The starting design was an antibody Fv set against a partly helical surface of the B5 domain of the phenylalanine–tRNA ligase beta subunit from Staphylococcus haemolyticus. All structures and effects on binding were computed rather than measured.

Target sequence: SFVTPIDITAEKVNKTIGFNLSNDEIQSIFRQLGFETTLKGETLTVNVPSRRKDITIKEDLIEEVARIYGYDEIPS

Starting design: VH: QVQLVQSGAEVKKPGSSVKVSCKASGGTLSTDAISWVRQAPGQGLEYLGYITLIVIRARYNQKFKGRVTITADKSTSTAYMELSSLRSEDTAVYYCARASLRYGDDDGLDYWGQGTMVTVSS VL: DVVMTQSPLSLPVTLGQPASISCRSSQSLVYRHGETLLYWFQQRPGQSPRRLIYKVSNRDSGVPDRFSGSGSGTDFTLKISRVEAEDVGVYYCMQSLLNRPTFGQGTKLEIK

Computed backbone of the complex, before any changes:
């Protein structure tokens, strides 16, 4: 398989889902999911395996972070 | 096949605490969530909370927040649930169940432990 | 929290006849990309719950094809085309939005 790189920033992640995660924490989540992840400046590049058809845009990655880390409250 | 083996039955007095363990074997829990669900005699299933083993973070049903503590030891593939300030209405079978967080899997509690009976009586 | 409501709560069935169990959620269970996070469990007497159906209609490995799930949005159904003696037990629906599952009250299936 090949991978699809998707760029995100911790700022965008945290603003979208209301967390205060570090780059290290976000990278650790993705790496434990089996996604190769690199940081250059403030940009995280996440290499998504082609078998993850549900992850095609950065918003999908952000939802993965939310799913793994856990919301404090369930949005309505 | 993943198997979840729980610690044995316990009899406890009101006001005390109980800690139930849930050990995974035949696979890995490193990319899983472990949920705790209880069932009082003759009653339905009641969710207590879960812990994700990727980040070792617990989340709780609001009903039990403050009395339940869920932890995990990734190196031994074991999760724990501790319930404090026990009352007679906490008498129940306590189950652990896992949901895979791996790609392509779902989060729907596909493997369950055998259950741990906790009896709270004076 | 998402409230899950099952009906009937008691379901006596003659061997070989069909059975149908309804489950309704207080809000839509549709998640991103159209997936619907609704699950069905069977609990035989004296045993742990066992998952039968995941994401509305997908049977787990080893689940007989007489079990089927259907539904969308907030309304879901578990059907057993021909009830066998081994089907006795309590059936639960569950939703798992945001890893915060909630269960229906359960439906006790009995052979009459």
């Amino acid at each position: 398989s090949f991978v699809t790189p998707i760029d995100i920033t911790a700022e965008k992640v945290n603003k979208t889902i209301g967390f205060n995660l570090s780059n290290d924490e976000i990278q650790s989540i993705f790496r434990q999911l089996g996604f190769e992840t690199t940081l250059k400046g403030e940009t995280l590049t996440v290499n998504v395996p082609s078998r993850r058809k549900d992850i095609t845009i950065k918003e999908d990655l952000i939802e993965e972070v939310a799913r793994i880390y856990g919301y404090d409250e369930i949005p309505s | 096949q993943v198997q979840l083996v729980q610690s044995g039955a316990e009899v406890k007095k009101p006001g005390s605490s109980v800690k139930v363990s849930c050990k995974a074997s035949g696979g890995t829990l490193s990319t899983d969530a472990i949920s705790w669900v209880r069932q009082a005699p003759g009653q339905g299933l009641e969710y207590l909370g879960y812990i994700t083993l990727i980040v070792i973070r617990a989340r709780y049903n609001q009903k039990f927040k403050g009395r339940v503590t869920i932890t995990a030891d990734k190196s031994t593939s074991t999760a724990y649930m501790e319930l404090s300030s026990l009352r007679s209405e906490d008498t129940a079978v306590y189950y652990c169940a896992r949901a895979s967080l791996r790609y392509g899997d779902d989060d729907g509690l596909d493997y369950w432990g055998q259950g741990t009976m906790v009896t709270v009586s004076s | 929290d998402v409230v899950m409501t099952q009906s009937p709560l008691s379901l006596p069935v003659t061997l070989g006849q069909p059975a149908s169990i309804s489950c309704r959620s207080s809000q839509s269970l549709v998640y991103r990309h159209g997936e619907t996070l609704l699950y069905w469990f069977q609990q035989r007497p004296g045993q742990s719950p066992r998952r039968l159906i995941y994401k509305v209609s997908n049977r787990d490995s080893g689940v007989p094809d007489r079990f089927s799930g259907s539904g969308s949005g907030t309304d879901f159904t578990l059907k057993i085309s021909r009830v066998e003696a081994e089907d006795v037990g309590v059936y639960y629906c569950m939703q798992s939005l945001l890893n915060r599952p909630t269960f229906g009250q359960g439906t006790k299936l009995e052979i009459k």

The prefixes H: and L: mark the binder's heavy and light chains, each numbered sequentially, and target residues have no prefix. In CDR-H2, H:Ile54 and H:Val55 covered a largely nonpolar patch formed by Ile29, Ile68 and Tyr69, while H:Arg59 paired with Asp72. CDR-H3 lay against Ile68, Arg51 and Arg52. In CDR-L1, L:Arg32 and L:His33 faced the acidic Asp54, Asp60, Glu63 and Glu64, and CDR-L3 met the loop around Ile74.

With H:Thr52→Met, H:Ile54→Thr, H:Arg59→Leu and H:Gly104→Tyr, the predicted association of binder and target deteriorated greatly. Originally, H:Thr52 had hydrogen-bonded to the Ile68 backbone, H:Ile54 had rested on Ile29, Gln32 and Ile68, H:Arg59 had supplied its salt bridge, and H:Gly104 had grazed Arg52. The candidate could not be placed reliably, so its contacts were unknown. The three CDR-H2 substitutions each removed chemistry that had been in use, but none of the four could be blamed individually. The starting design remained the running best.

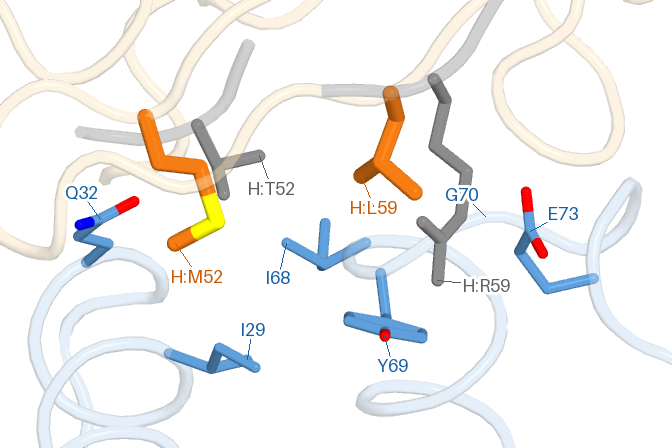
H:Arg59→Leu and H:Thr52→Met near Ile29, Gln32, Ile68, Tyr69 and Gly70, with the old binder laid onto the new pose (old side chains gray, new ones orange, target residues blue). Dashes in these pictures mark polar contacts in a single prediction; only those that persist from model to model count as bonds in the text.

The variant carrying H:Ala99→Lys, H:Asp105→Gly, L:Glu35→Tyr and L:Leu98→Asn roughly matched the running best in predicted affinity. Neither CDR-H3 position touched the target steadily, before or after. L:Tyr35 gained contact with Lys53 and Asp54, whereas the polar L:Asn98 kept Ile74 but lost the leucine's contacts with Tyr71 and Pro75. Gains and losses may have cancelled, and the set was not kept.

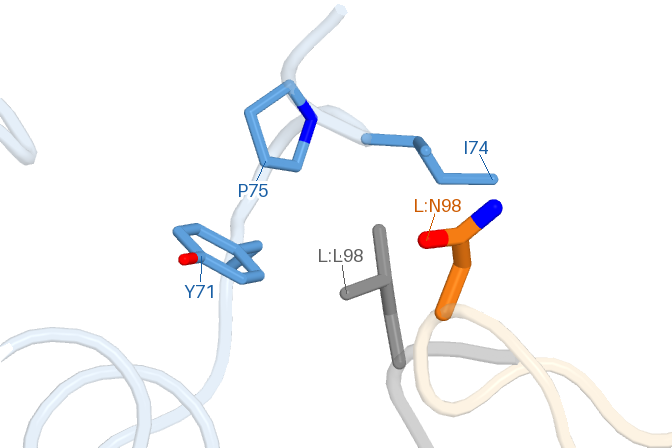
L:Leu98→Asn beside Tyr71, Ile74 and Pro75.

With H:Ile54→Leu alone, the computed affinity fell sharply. The isoleucine had fitted against Ile29, Gln32 and Ile68, its backbone hydrogen-bonded to Gln32; with leucine, no dependable binding arrangement emerged. Because the two residues are equal in size and differ in where they branch, this helical patch probably demanded a particular shape as well as hydrophobicity. Isoleucine was retained.

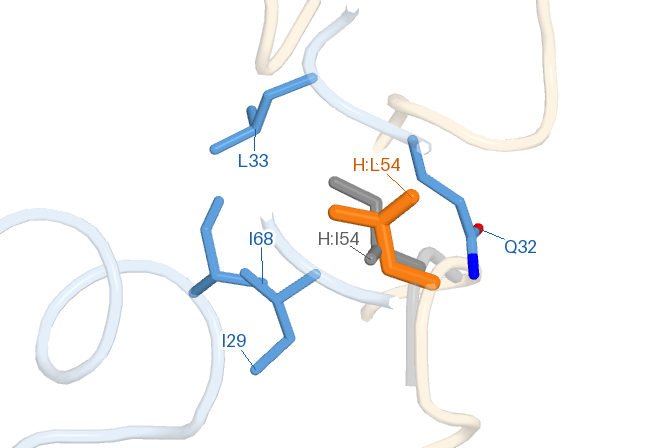
H:Ile54→Leu with Ile29, Gln32, Leu33 and Ile68.

Against the running best, H:Arg102→Tyr was predicted to win on binding. The arginine, in CDR-H3, had found no steady partner. Tyrosine lay against Leu33 and Arg51, hydrogen-bonded to Arg51, and used its backbone to bond to both Arg51 and Arg52. The gain plausibly came from covering Leu33 and removing a positive charge near the target's arginines. This candidate became the running best.

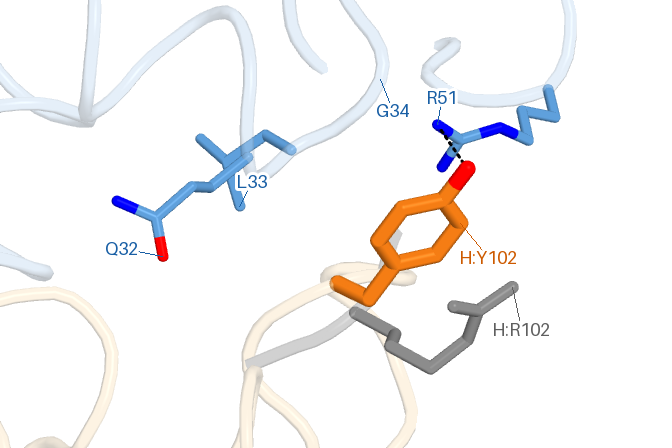
H:Arg102→Tyr with Gln32, Leu33, Gly34 and Arg51.

The form bearing H:Tyr50→Trp, H:Arg57→Ile, H:Tyr102→Met and H:Gly104→Glu was expected to grip the target less tightly. H:Trp50 reached Ile68 and Gly70, where tyrosine had only brushed Gly70. H:Ile57 stayed on Tyr69 but gave up hydrogen bonds to the Tyr69 and Gly70 backbone and a salt bridge to Asp72. H:Met102 kept Leu33 but lost the side-chain contacts with Arg51, and H:Glu104 bonded to the Asp54 backbone while bringing like charges together. Lost polar contacts and repulsion may have outweighed the added packing, and all four substitutions were dropped.

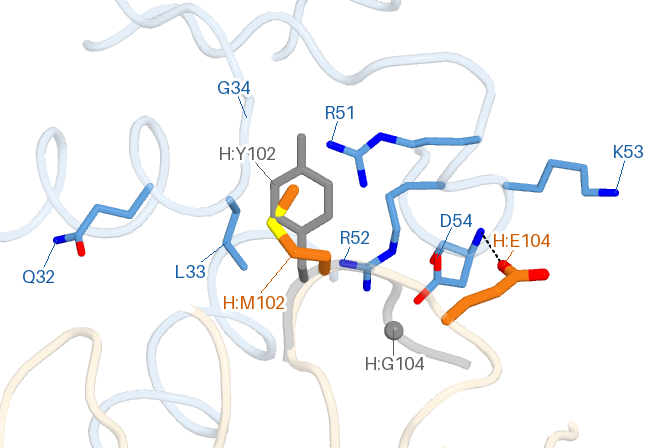
H:Tyr102→Met and H:Gly104→Glu near Leu33, Arg51, Arg52 and Asp54.

With H:Ile56→Gly, the modelled association seemed to hold. Although its CDR-H2 neighbours engaged the target, neither residue at this position did so steadily, which probably explained the tolerance. Added contacts nearby, such as H:Tyr50 with Ile74, brought no clear benefit, and the running best was unchanged.

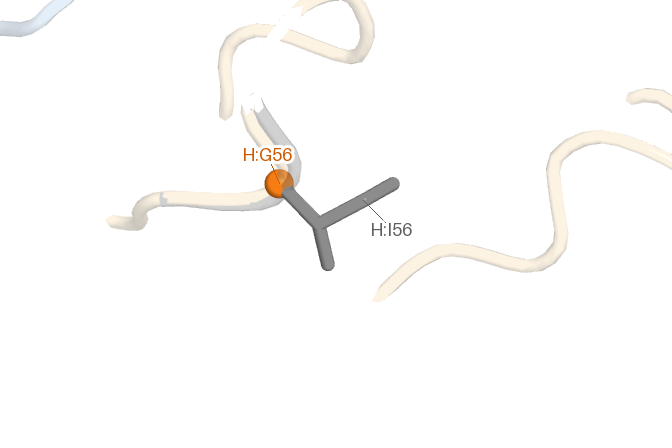
H:Ile56→Gly, with no target residue close enough to be drawn.

Variant H:Gly104→Pro showed increased predicted affinity relative to the running best. Glycine had only skimmed Arg52 and Arg67, whereas the proline ring settled against Arg52. Proline also restricts the backbone and may have steadied CDR-H3. Although hydrogen bonds from H:Arg57 to Gly70 and from the H:Tyr102 side chain to Arg51 disappeared, the substitution was carried forward.

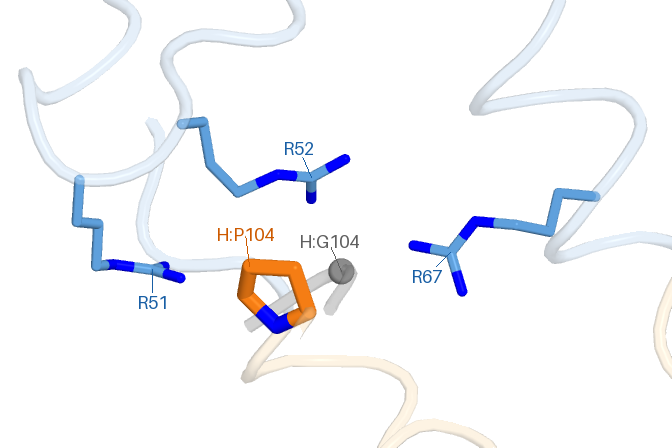
H:Gly104→Pro with Arg51, Arg52 and Arg67.

With H:Ile56→Gly, now on the proline-containing background, the computed affinity stayed about where it was. The position again made no steady contact. The hydrogen bonds just lost returned, while H:Ile54 slipped off Ile29. The substitution was not adopted.

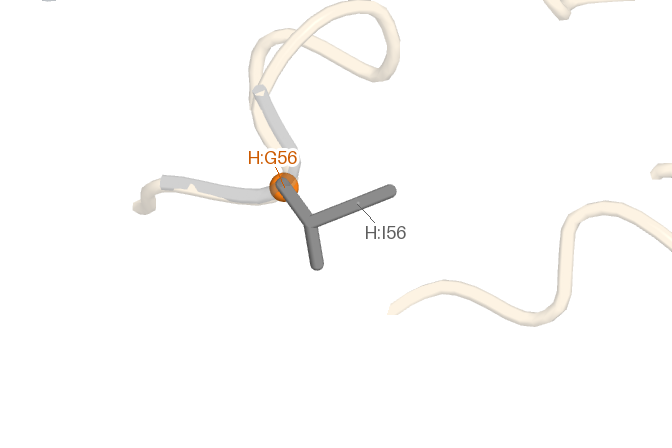
H:Ile56→Gly, with no target residue near enough to appear.

Against the running best, L:Asn99→Gly likely tied on predicted binding. The CDR-L3 asparagine had hydrogen-bonded to the Arg67 backbone, and glycine offered no replacement. That bond appeared dispensable, perhaps because water could satisfy the same groups. The running best stood.

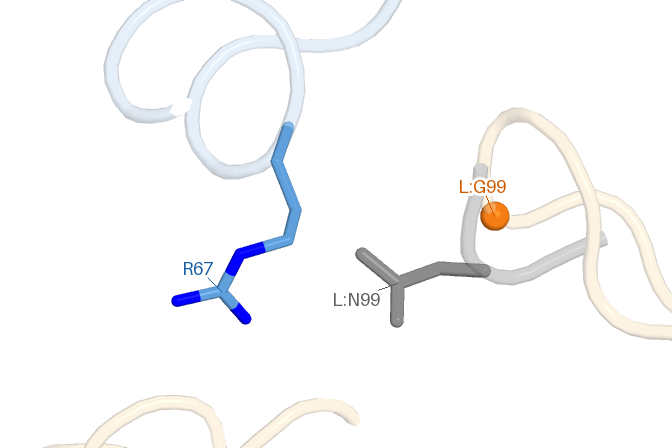
L:Asn99→Gly beside Arg67.

The H:Leu101→Trp form was predicted to hold the target less tightly. Leucine had rested on Ile68, with its backbone bonded to Arg67. Tryptophan spread across Leu33, Arg67 and Ile68, and its backbone bonded to Arg52 instead. Meanwhile H:Tyr102 lost Leu33 and Gly34, and H:Ile54 lost its bond to Gln32. The large ring apparently gained contacts at its neighbours' expense, and leucine was kept.

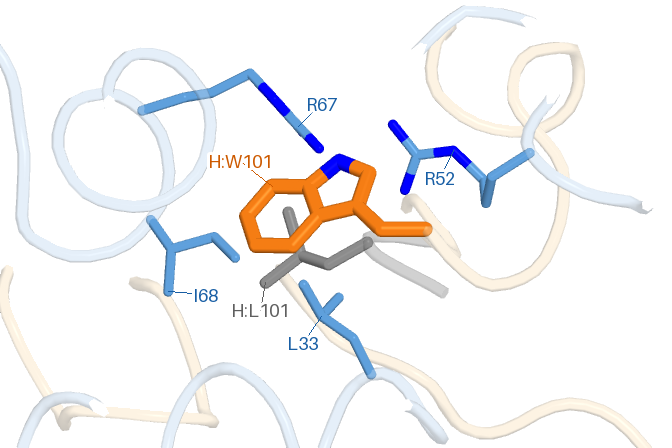
H:Leu101→Trp among Leu33, Arg52, Arg67 and Ile68.

With H:Leu29→Phe, H:Thr52→Ser, L:Val30→Leu and L:Asn99→Gly, the modelled association improved. H:Ser52 preserved the hydroxyl and the bond to the Ile68 backbone, and L:Gly99 again gave up the bond to Arg67. The CDR-H1 and CDR-L1 positions had no steady target contact in either form. Elsewhere, H:Tyr102 regained its side-chain bond to Arg51 and the framework residue H:Lys74 lost its bond to Gln32. These contacts did not clearly explain the gain, and no single substitution could be credited. All four entered the running best.

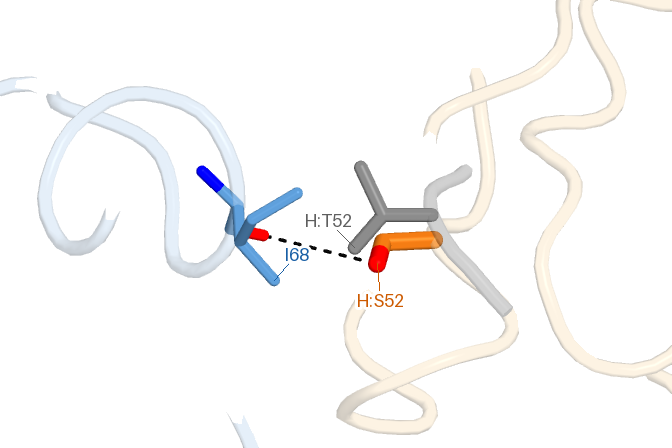
H:Thr52→Ser beside Ile68.

Variant L:Val56→Ala was about level with the running best in expected affinity. This CDR-L2 position made no steady target contact with either side chain, so trimming it presumably cost little. It was not carried forward.

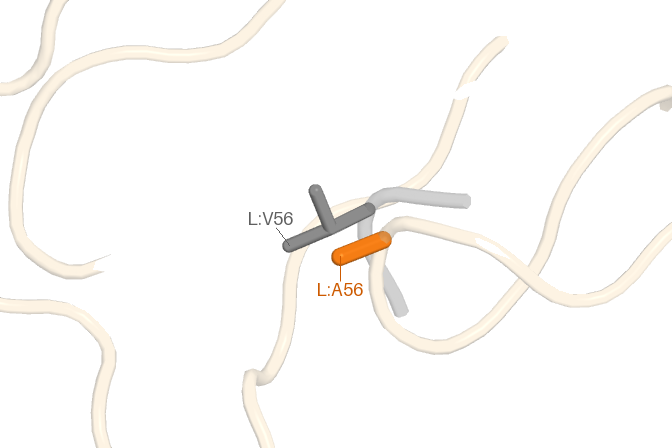
L:Val56→Ala, with no target residue within drawing range.

With H:Tyr102→Leu, the predicted affinity remained essentially where it was. Leucine still covered Leu33 and made a backbone bond to Arg52, but lost the tyrosine's contacts with Gly34 and Arg51. Elsewhere, H:Arg57 gained a salt bridge to Glu73 as L:Arg32 lost its bridge to Asp54. The tie suggested that an uncharged side chain reaching Leu33 mattered more than the aromatic ring. Tyrosine stayed.

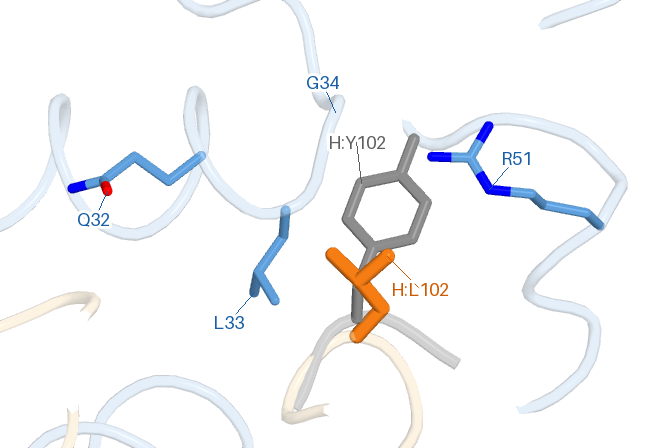
H:Tyr102→Leu with Gln32, Leu33, Gly34 and Arg51.

Against the running best, H:Arg57→Leu probably lost on predicted binding. Leucine still leaned on Tyr69, but its side chain could not hydrogen-bond to that residue's backbone as arginine had. Across the interface, L:Arg32 lost its salt bridges to Asp54 and Glu64. As with the earlier isoleucine, packing alone seemed an incomplete replacement, and arginine was retained.

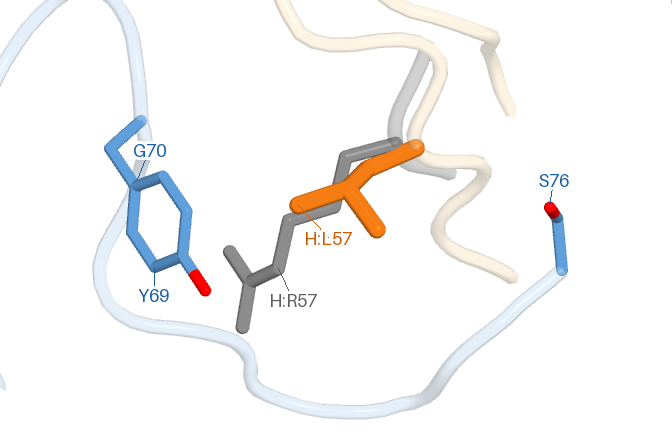
H:Arg57→Leu with Tyr69, Gly70 and Ser76.

The form combining H:Tyr102→Leu, H:Pro104→Gly, L:Ser96→Asp and L:Leu98→Arg was computed to grip less tightly. H:Leu102 kept Leu33 and a backbone bond to Arg51, H:Gly104 no longer reached Arg52, and L:Arg98 abandoned Ile74. L:Asp96, like the serine, had no steady partner. Since H:Leu102 alone had been tolerated and proline had outperformed glycine, the reversion was a plausible cause, although the light-chain substitutions could have contributed. The set was discarded.

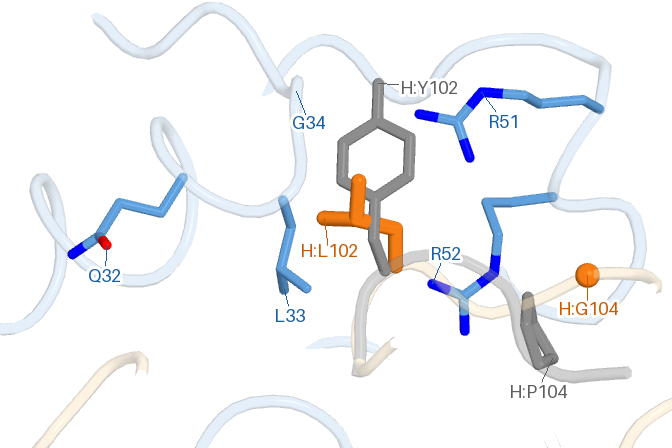
H:Tyr102→Leu and H:Pro104→Gly near Leu33, Gly34, Arg51 and Arg52.

The best design overall carried H:Leu29→Phe, H:Thr52→Ser, H:Arg102→Tyr, H:Gly104→Pro, L:Val30→Leu and L:Asn99→Gly. It was predicted to bind far better than the starting design, through a confidently modelled interface.

Final design: VH: QVQLVQSGAEVKKPGSSVKVSCKASGGTFSTDAISWVRQAPGQGLEYLGYISLIVIRARYNQKFKGRVTITADKSTSTAYMELSSLRSEDTAVYYCARASLYYPDDDGLDYWGQGTMVTVSS VL: DVVMTQSPLSLPVTLGQPASISCRSSQSLLYRHGETLLYWFQQRPGQSPRRLIYKVSNRDSGVPDRFSGSGSGTDFTLKISRVEAEDVGVYYCMQSLLGRPTFGQGTKLEIK

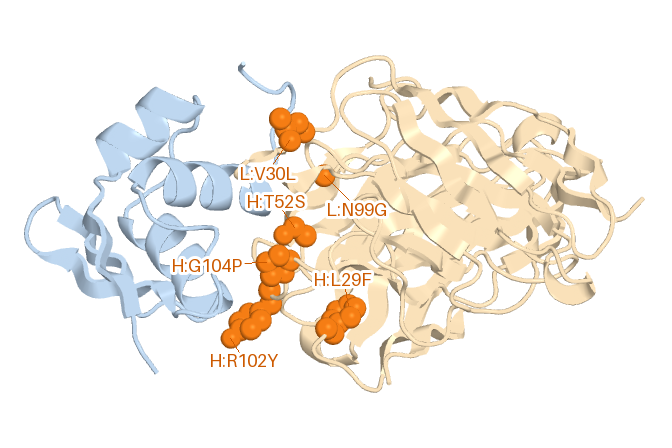
The whole final complex, with the target pale blue, the binder pale orange and side chains that differ from the start as orange spheres.

Taken together, the predictions favored close-fitting nonpolar side chains on the target's helices: isoleucine at H:54, beside H:Val55, and leucine at H:101 against Ile68. Near Leu33, Arg51 and Arg52, they favored tyrosine or leucine at H:102 and proline at H:104. The best design also bonded to the backbone from Ile68 to Gly70 through a small hydroxyl residue at H:52 and arginines at H:57 and H:59, and placed L:Leu98 on Ile74; of these four positions, only H:57 was tested alone. L:Arg32 and L:His33 met the acidic patch but were never varied. The predictions argued against altered branching at H:54, a bulky ring at H:101, arginine at H:102 and, less certainly, a purely nonpolar side chain at H:57.